Mutations in a minibinder against MraZ

The target was the transcriptional regulator MraZ from Actinomycetota.

Target sequence: MCKSGSRHERRRKVFLGEFRHTMDSKGRVVIPSKFRKELQQGCVVTKGLDNCLQILTKTNWLDESEKMASLPSTEKTSRQLRRALFSGAIDSKLDSAGRIQIPENLRKYSEIGINDDVTVTGSGPVIEIWSTKVWKKIQNDADKAFANINEVKG

Starting binder sequence: MTEKEKEIEEIEYYMQVAENRIAYAKIKLEIAKKNGNEVEIDMAKFQLLRYEDFYDELAEKLEELKAQ

Co-folded model of the target and the binder:
């Protein structure tokens, strides 16, 4: 069924790409230049699934919060989910060199130490920051899941 | 290659990325259900919703571009 374009006024920014960087000595990560324009008015940095970090525009963060609120969850589970995702969330902005400061609690959650390799990915409405070691493990597990889905369907 | 053709190729690539993320979220959901972890169940459902919306949005953009 075709949509008439009722959502065109609220264009969600879509982030695409995968980039390799490092956590510098001051706990900063360079944001790929492809993503910087959309973050110039500020952003939210928060916890992601599987020990990654997420960076969202303020608009995308509101949209993702609405999606979370739409889940058919118990009141207790909804509070636990919101606490898990938002308890470490911070407002942030790019510095003049296009970097985002990652505070120590989020570095611990994401298992990214100073001078570690990080993978920065655009994956739809969010930018994700991963330890490159963890990212490689997740990609391997995803490849296995993809193969299993094809096997089940066919 | 034209700018339109580049945009089409990028969208098609990321529709595949979204499908892979959906598949991964489905596996995480099954693991979370097996473990009885309510928060992880809801996180997997949230991720599934996110990437299904992403896929649908990309599909709409692709149809619009091909109709130009």
């Amino acid at each position: 069924m075709c949509k008439s374009g009722s959502r065109h006024e609220r264009r969600r920014k879509v982030f695409l790409g995968e980039f390799r960087h490092t956590m510098d000595s001051k706990g900063r990560v360079v944001i790929p230049s492809k993503f910087r324009k959309e973050l110039q008015q500020g952003c939210v940095v928060t916890k992601g699934l599987d020990n990654c970090l997420q960076i969202l525009t303020k608009t995308n963060w509101l949209d993702e919060s609405e999606k979370m609120a739409s889940l058919p969850s118990t009141e207790k589970t909804s509070r636990q989910l919101r606490r898990a995702l938002f308890s470490g969330a911070i407002d942030s902005k790019l510095d003049s060199a296009g970097r985002i400061q990652i505070p120590e609690n989020l570095r611990k959650y994401s298992e990214i130490g100073i001078n570690d390799d990080v993978t920065v990915t655009g994956s739809g409405p969010v930018i994700e920051i991963w330890s490159t070691k963890v990212w490689k493990k997740i990609q391997n597990d995803a490849d296995k899941a993809f193969a299993n889905i094809n096997e089940v369907k066919g | 290659m034209t700018e339109k053709e580049k945009e089409i190729e990028e969208i098609e690539y990321y529709m595949q990325v979204a499908e892979n993320r959906i598949a991964y979220a489905k596996i995480k959901l099954e693991i979370a259900k097996k473990n009885g972890n309510e928060v992880e169940i809801d996180m997997a459902k949230f991720q599934l919703l996110r990437y299904e919306d992403f896929y649908d949005e990309l599909a709409e953009k692709l149809e619009e571009l091909k109709a130009q």

All structures and binding effects described here were predicted by computation, not measured.

Trial 1. The binder mutations were E to P at position 10, N to I at 20, A to P at 23 and E to R at 57. E10 and E57 had formed salt bridges with target K34 and R12, while N20 and A23 only grazed the target. The mutant showed diminished predicted binding. No reliable complex emerged, possibly because two prolines disrupted the first helix.

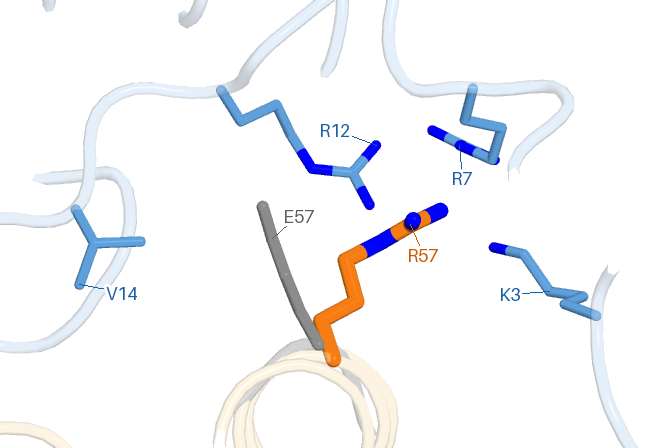
E to R at position 57, overlaid on the baseline pose near target R12 and V14, with the old side chain gray, the new one orange and target residues blue. Only one of the repeated predictions is pictured each time, with dashes for its possible hydrogen bonds; the description keeps to bonds found in a majority of the models.

Trial 2. The starting design, still the baseline, received K to Q at position 28, E to L at 38 and E to V at 57. K28 and E57 had paired with target D50 and R12, and E38 had brushed target T77. Predicted binding was steady. Both salt bridges disappeared, but V57 met target V14 and binder L58 reached target L16, so nonpolar contact may have compensated.

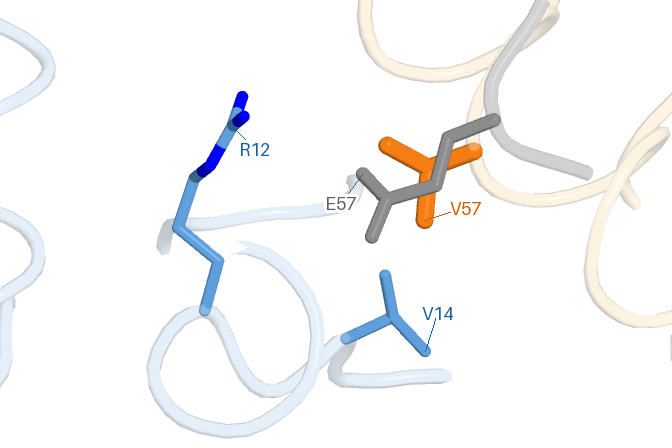
E to V at position 57, with target R12 and V14.

Trial 3. D to N at position 42 was combined with E to R at 57. D42 had hydrogen-bonded to target S73, and E57 had paired with target R12. The pair was judged neutral for modelled binding. N42 made only glancing contacts. R57 lay near the like charges of target R12 and K67, but a hydrogen bond to the target K13 backbone may have offset the repulsion.

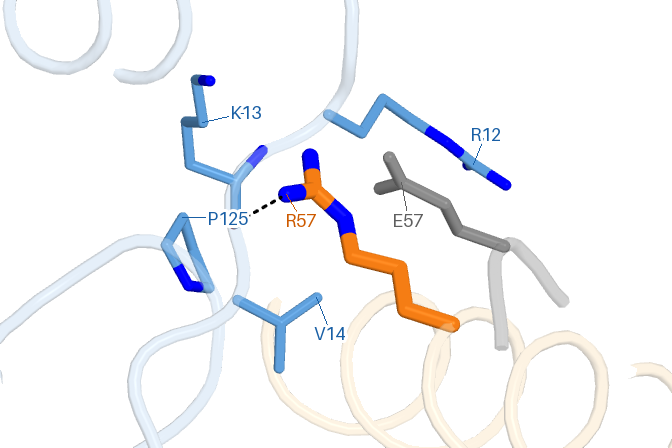
E to R at position 57, with target R12, K13 and V14.

Trial 4. The mutations were D to A at position 53, E to P at 60 and K to M at 61. Only D53 had engaged the target, through a salt bridge to K67. Binding held steady in the model. None of the new residues made lasting contact, and binder D42 lost its hydrogen bond, suggesting that these polar links were dispensable.

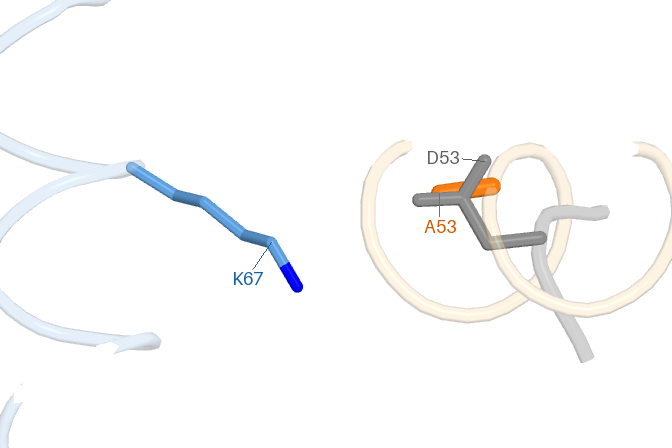
D to A at position 53, with target K67.

Trial 5. I to A at position 27 accompanied E to I at 60. I27 had rested against target A145, and E60 had no stable partner. This binder was predicted to bind much like the baseline. A27 only skimmed target F146 and I149, and I60 stayed free, so both positions appeared peripheral.

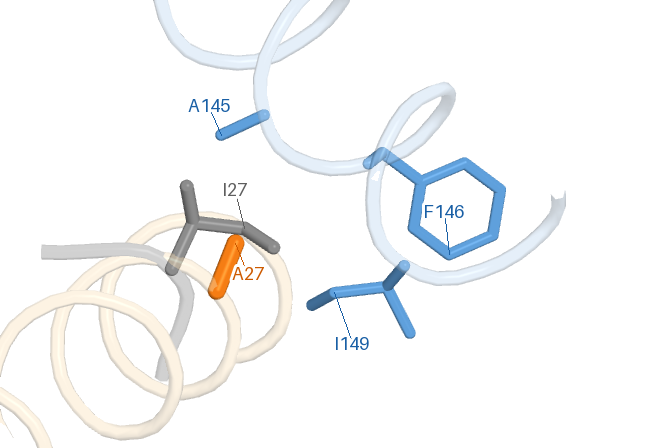
I to A at position 27, with target A145, F146 and I149.

Trial 6. The mutations were E to Y at position 38, D to I at 42 and F to M at 54. E38 and D42 had lain by target T77, and F54 against target V14, L16, S123 and G124. Predicted target binding was diminished. The variant could not be placed reliably, leaving no contacts to explain the decline.

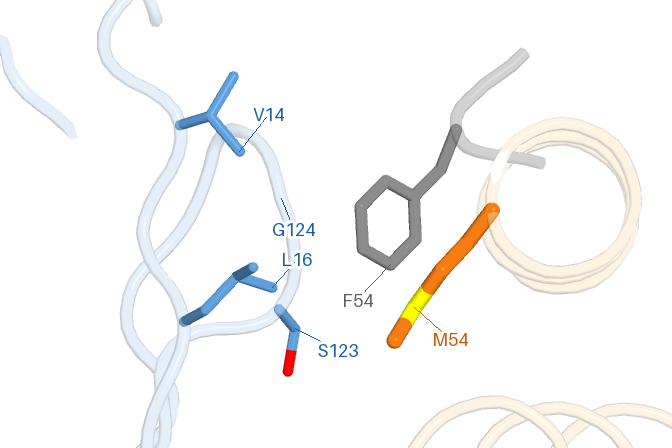
F to M at position 54, with target V14, L16, S123 and G124.

Trial 7. This trial combined R to E at position 21, R to N at 50 and E to Y at 57. The original residues had formed salt bridges with target E128, E64 and R12, respectively, and R50 also hydrogen-bonded to target Q54. Modelled binding worsened. The pose was uncertain, but removing both arginines plausibly spoiled the charge match with the target's glutamates.

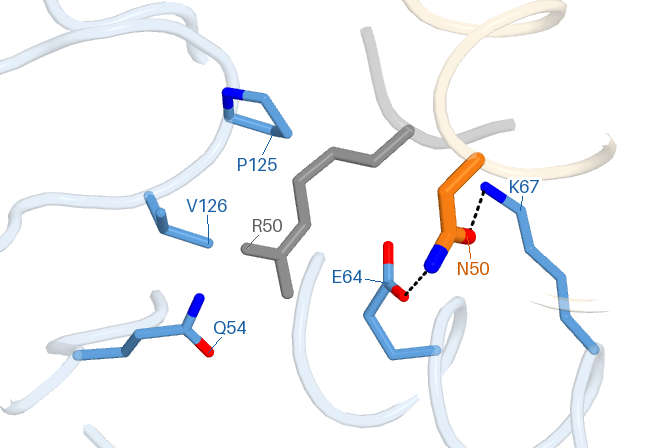
R to N at position 50, with target Q54, E64 and P125.

Trial 8. The mutations were Q to L at position 16, L to E at 49 and D to Y at 53. Q16 had grazed target F146, while L49 and D53 both touched target K67. The set was judged unfavorable for predicted binding. No dependable complex was obtained, so the cause remained unclear.

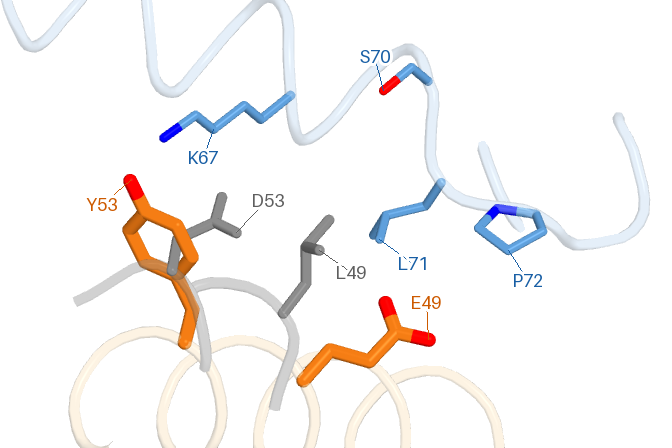
D to Y at position 53 and L to E at 49, with target K67 and L71.

Trial 9. E to R at position 10 joined F to T at 46 and E to W at 57. E10 and E57 had paired with target K34 and R12, and F46 had nestled among target E64, K67, M68 and L85. Binding dropped in the model, and the binder's placement was uncertain. Threonine may have been too small for the pocket, or R10 may have repelled target K34.

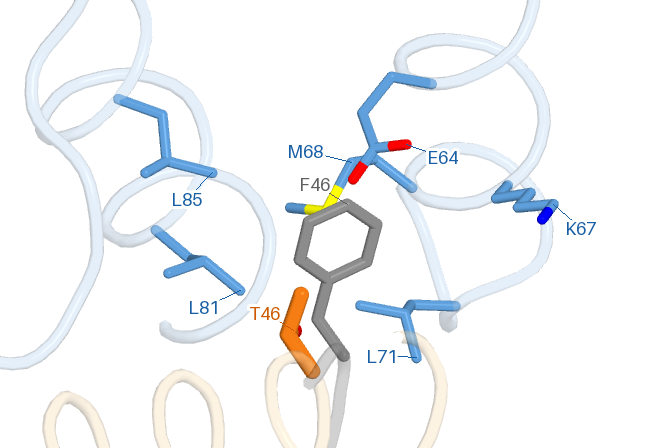
F to T at position 46, with target E64, K67, M68 and L85.

Trial 10. The mutations were R to Q at position 21, A to G at 23, I to L at 27 and F to I at 54. On the target, R21 had paired with E128, A23 and I27 lay near I149 and A145, and F54 covered the V14 patch. This binder was predicted to bind more loosely than the baseline. It had no trustworthy pose, though the lost charge or a helix-weakening glycine could have contributed.

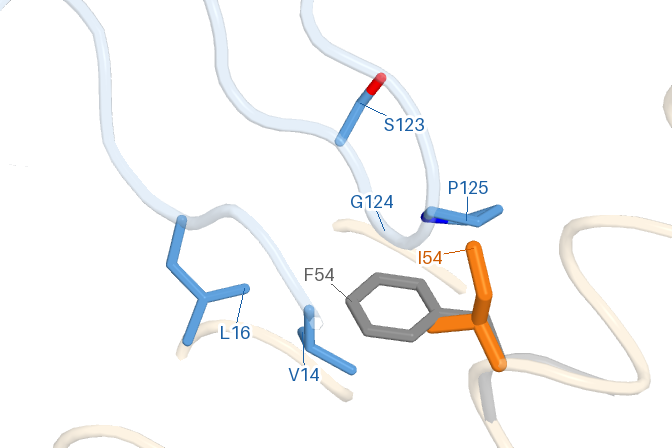
F to I at position 54, overlaid on the baseline pose near target V14, L16 and G124.

Trial 11. Y to F at position 14 was paired with D to Y at 53. Y14 had contacted target L16 and hydrogen-bonded to the target G17 backbone, and D53 had paired with target K67. Predicted binding was preserved. F14 kept the packing without the hydrogen bond, while Y53 gained one to target R12. This tolerance suggested that Y53 alone did not explain trial 8.

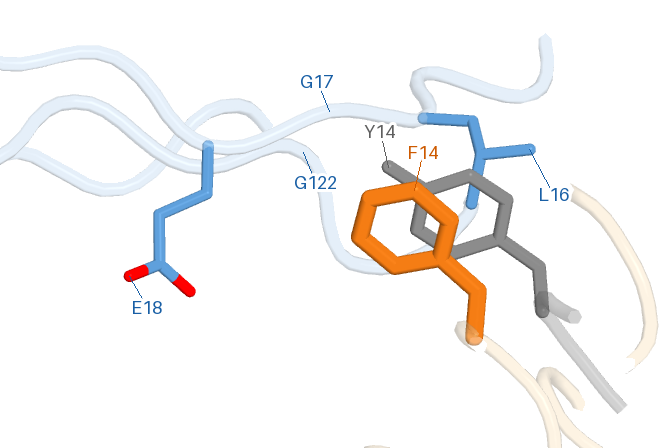
Y to F at position 14, with target L16 and G17.

Trial 12. The mutations were Y to H at position 14, Q to Y at 16 and E to A at 19. Y14 had engaged target L16 and G17, Q16 had brushed target F146, and E19 had no stable partner. Predicted binding improved greatly, and all three were carried into a new baseline. H14 kept the backbone hydrogen bond, while Y16 and A19 made little or no contact. Binder Y13 and V17 newly reached target E18 and W135, so the gain may have reflected better seating of the first helix.

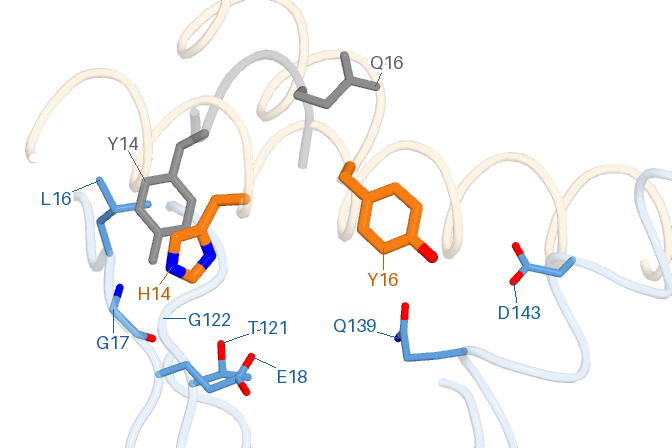
Y to H at position 14 and Q to Y at 16, with target L16, G17, Q139 and D143.

Trial 13. M to L at position 43 accompanied Q to A at 47. M43 had touched target L49, L81 and L85, and Q47 had touched target L49 and hydrogen-bonded to target D50. The pair was judged favorable for modelled binding and entered the baseline. L43 lay against target L81, A84 and L85, while A47 and now binder Y51 met target L49. The more compact side chains may have let the second helix settle onto this leucine-rich surface.

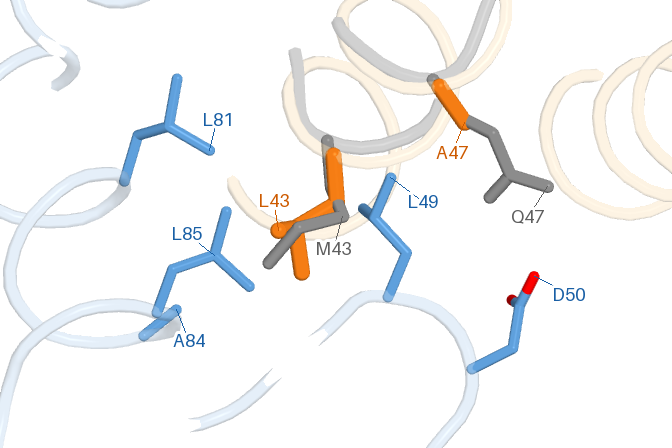
M to L at position 43 and Q to A at 47, with target L49, D50, L81, A84 and L85.

Trial 14. The mutations were V to M at position 17, N to Y at 20, D to G at 42 and Y to F at 51. On the target, V17 had touched W135, N20 had hydrogen-bonded to Q139 and D143, D42 had contacted T77 and L81, and Y51 had hydrogen-bonded to E128. Binding rose in the model, and all four joined the baseline. M17 and Y20 spread along the target helix from W135 to F146, G42 made little contact, and F51 stayed against target L49. Broader nonpolar packing probably outweighed the lost hydrogen bonds.

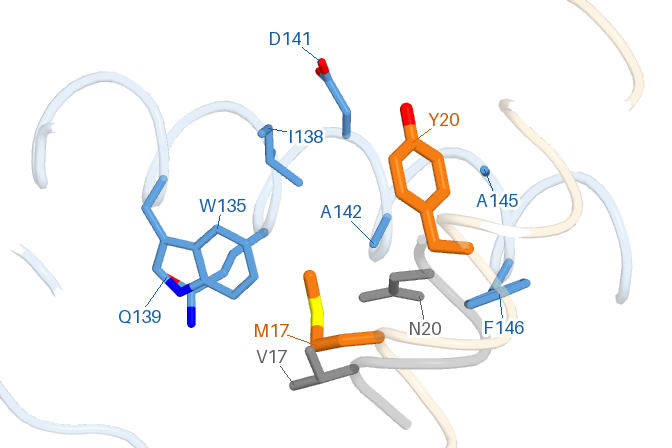
N to Y at position 20 and V to M at 17, with target W135, I138, A142 and F146.

Trial 15. This trial combined R to E at position 21, V to L at 39, F to L at 46 and F to I at 51. On the target, R21 had bridged D50 and E128, V39 had touched Q80, F46 had filled the M68 pocket, and F51 had met L49. This binder was predicted to bind far more loosely than the baseline. The pose shifted, E21 and I51 disengaged, L39 only skimmed the surface, and L46 no longer reached target L49, L71 or L85. Charge repulsion and the loss of aromatic bulk were both plausible causes.

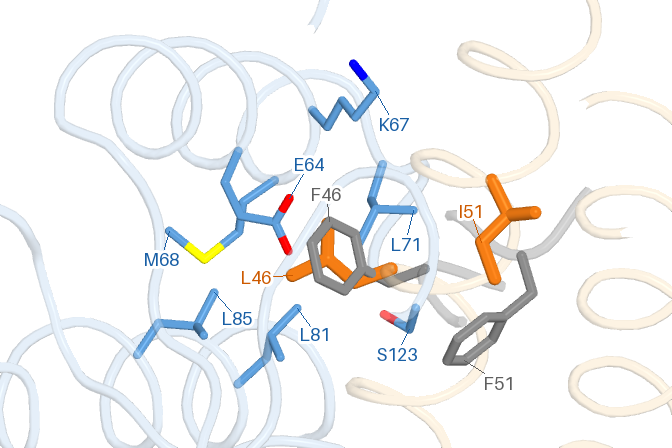
F to L at position 46 and F to I at 51, with target M68, L71, L85 and S123.

Trial 16. The mutations were Y to T at position 24, F to Y at 46 and F to V at 54. Y24 had touched target D50, F46 had occupied its pocket, and F54 had contacted target V14, S123 and G124. Predicted binding was preserved. Y46 stayed in the pocket and hydrogen-bonded to target E64, while T24 and V54 largely withdrew. Either the rings at 24 and 54 mattered little, or new contacts offset their loss.

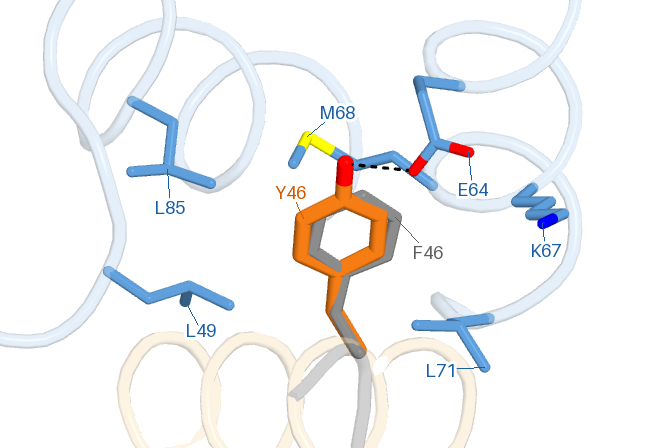
F to Y at position 46, with target L49, E64, M68, L71 and L85.

The best design came from trial 14 and retained the mutations of trials 12 and 13. It had a confidently modelled interface and far better predicted binding than the starting design.

Final binder sequence: MTEKEKEIEEIEYHMYMAAYRIAYAKIKLEIAKKNGNEVEIGLAKFALLRFEDFYDELAEKLEELKAQ

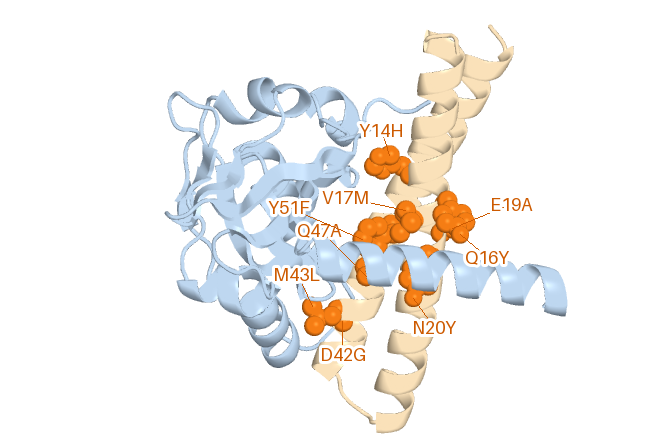
The final complex, with the target pale blue, the binder pale orange and side chains that differ from the start as orange spheres.

The predictions favored nonpolar coverage by both binder helices, although no mutation was tested alone. On the first, M17 and Y20 supplied large side chains for the target's W135 to F146 helix, supported by Y16, while H14 and Y13 hydrogen-bonded to target G17 and E18. On the second, they favored leucine at 43 against target L81 and L85, alanine at 47 and an aromatic ring at 51 beside target L49, and phenylalanine or tyrosine at 46 in the M68 pocket.

The favored charges were R21 facing target D50 and E128, R50 facing target E64, and E10 facing target K34. Every variant that replaced one of these, or put a smaller residue at 46, had weaker predicted binding. The predictions therefore argued against such changes and, more tentatively, against proline or glycine in the first helix. Binder positions 27, 28, 42, 53, 57 and 60 appeared more permissive.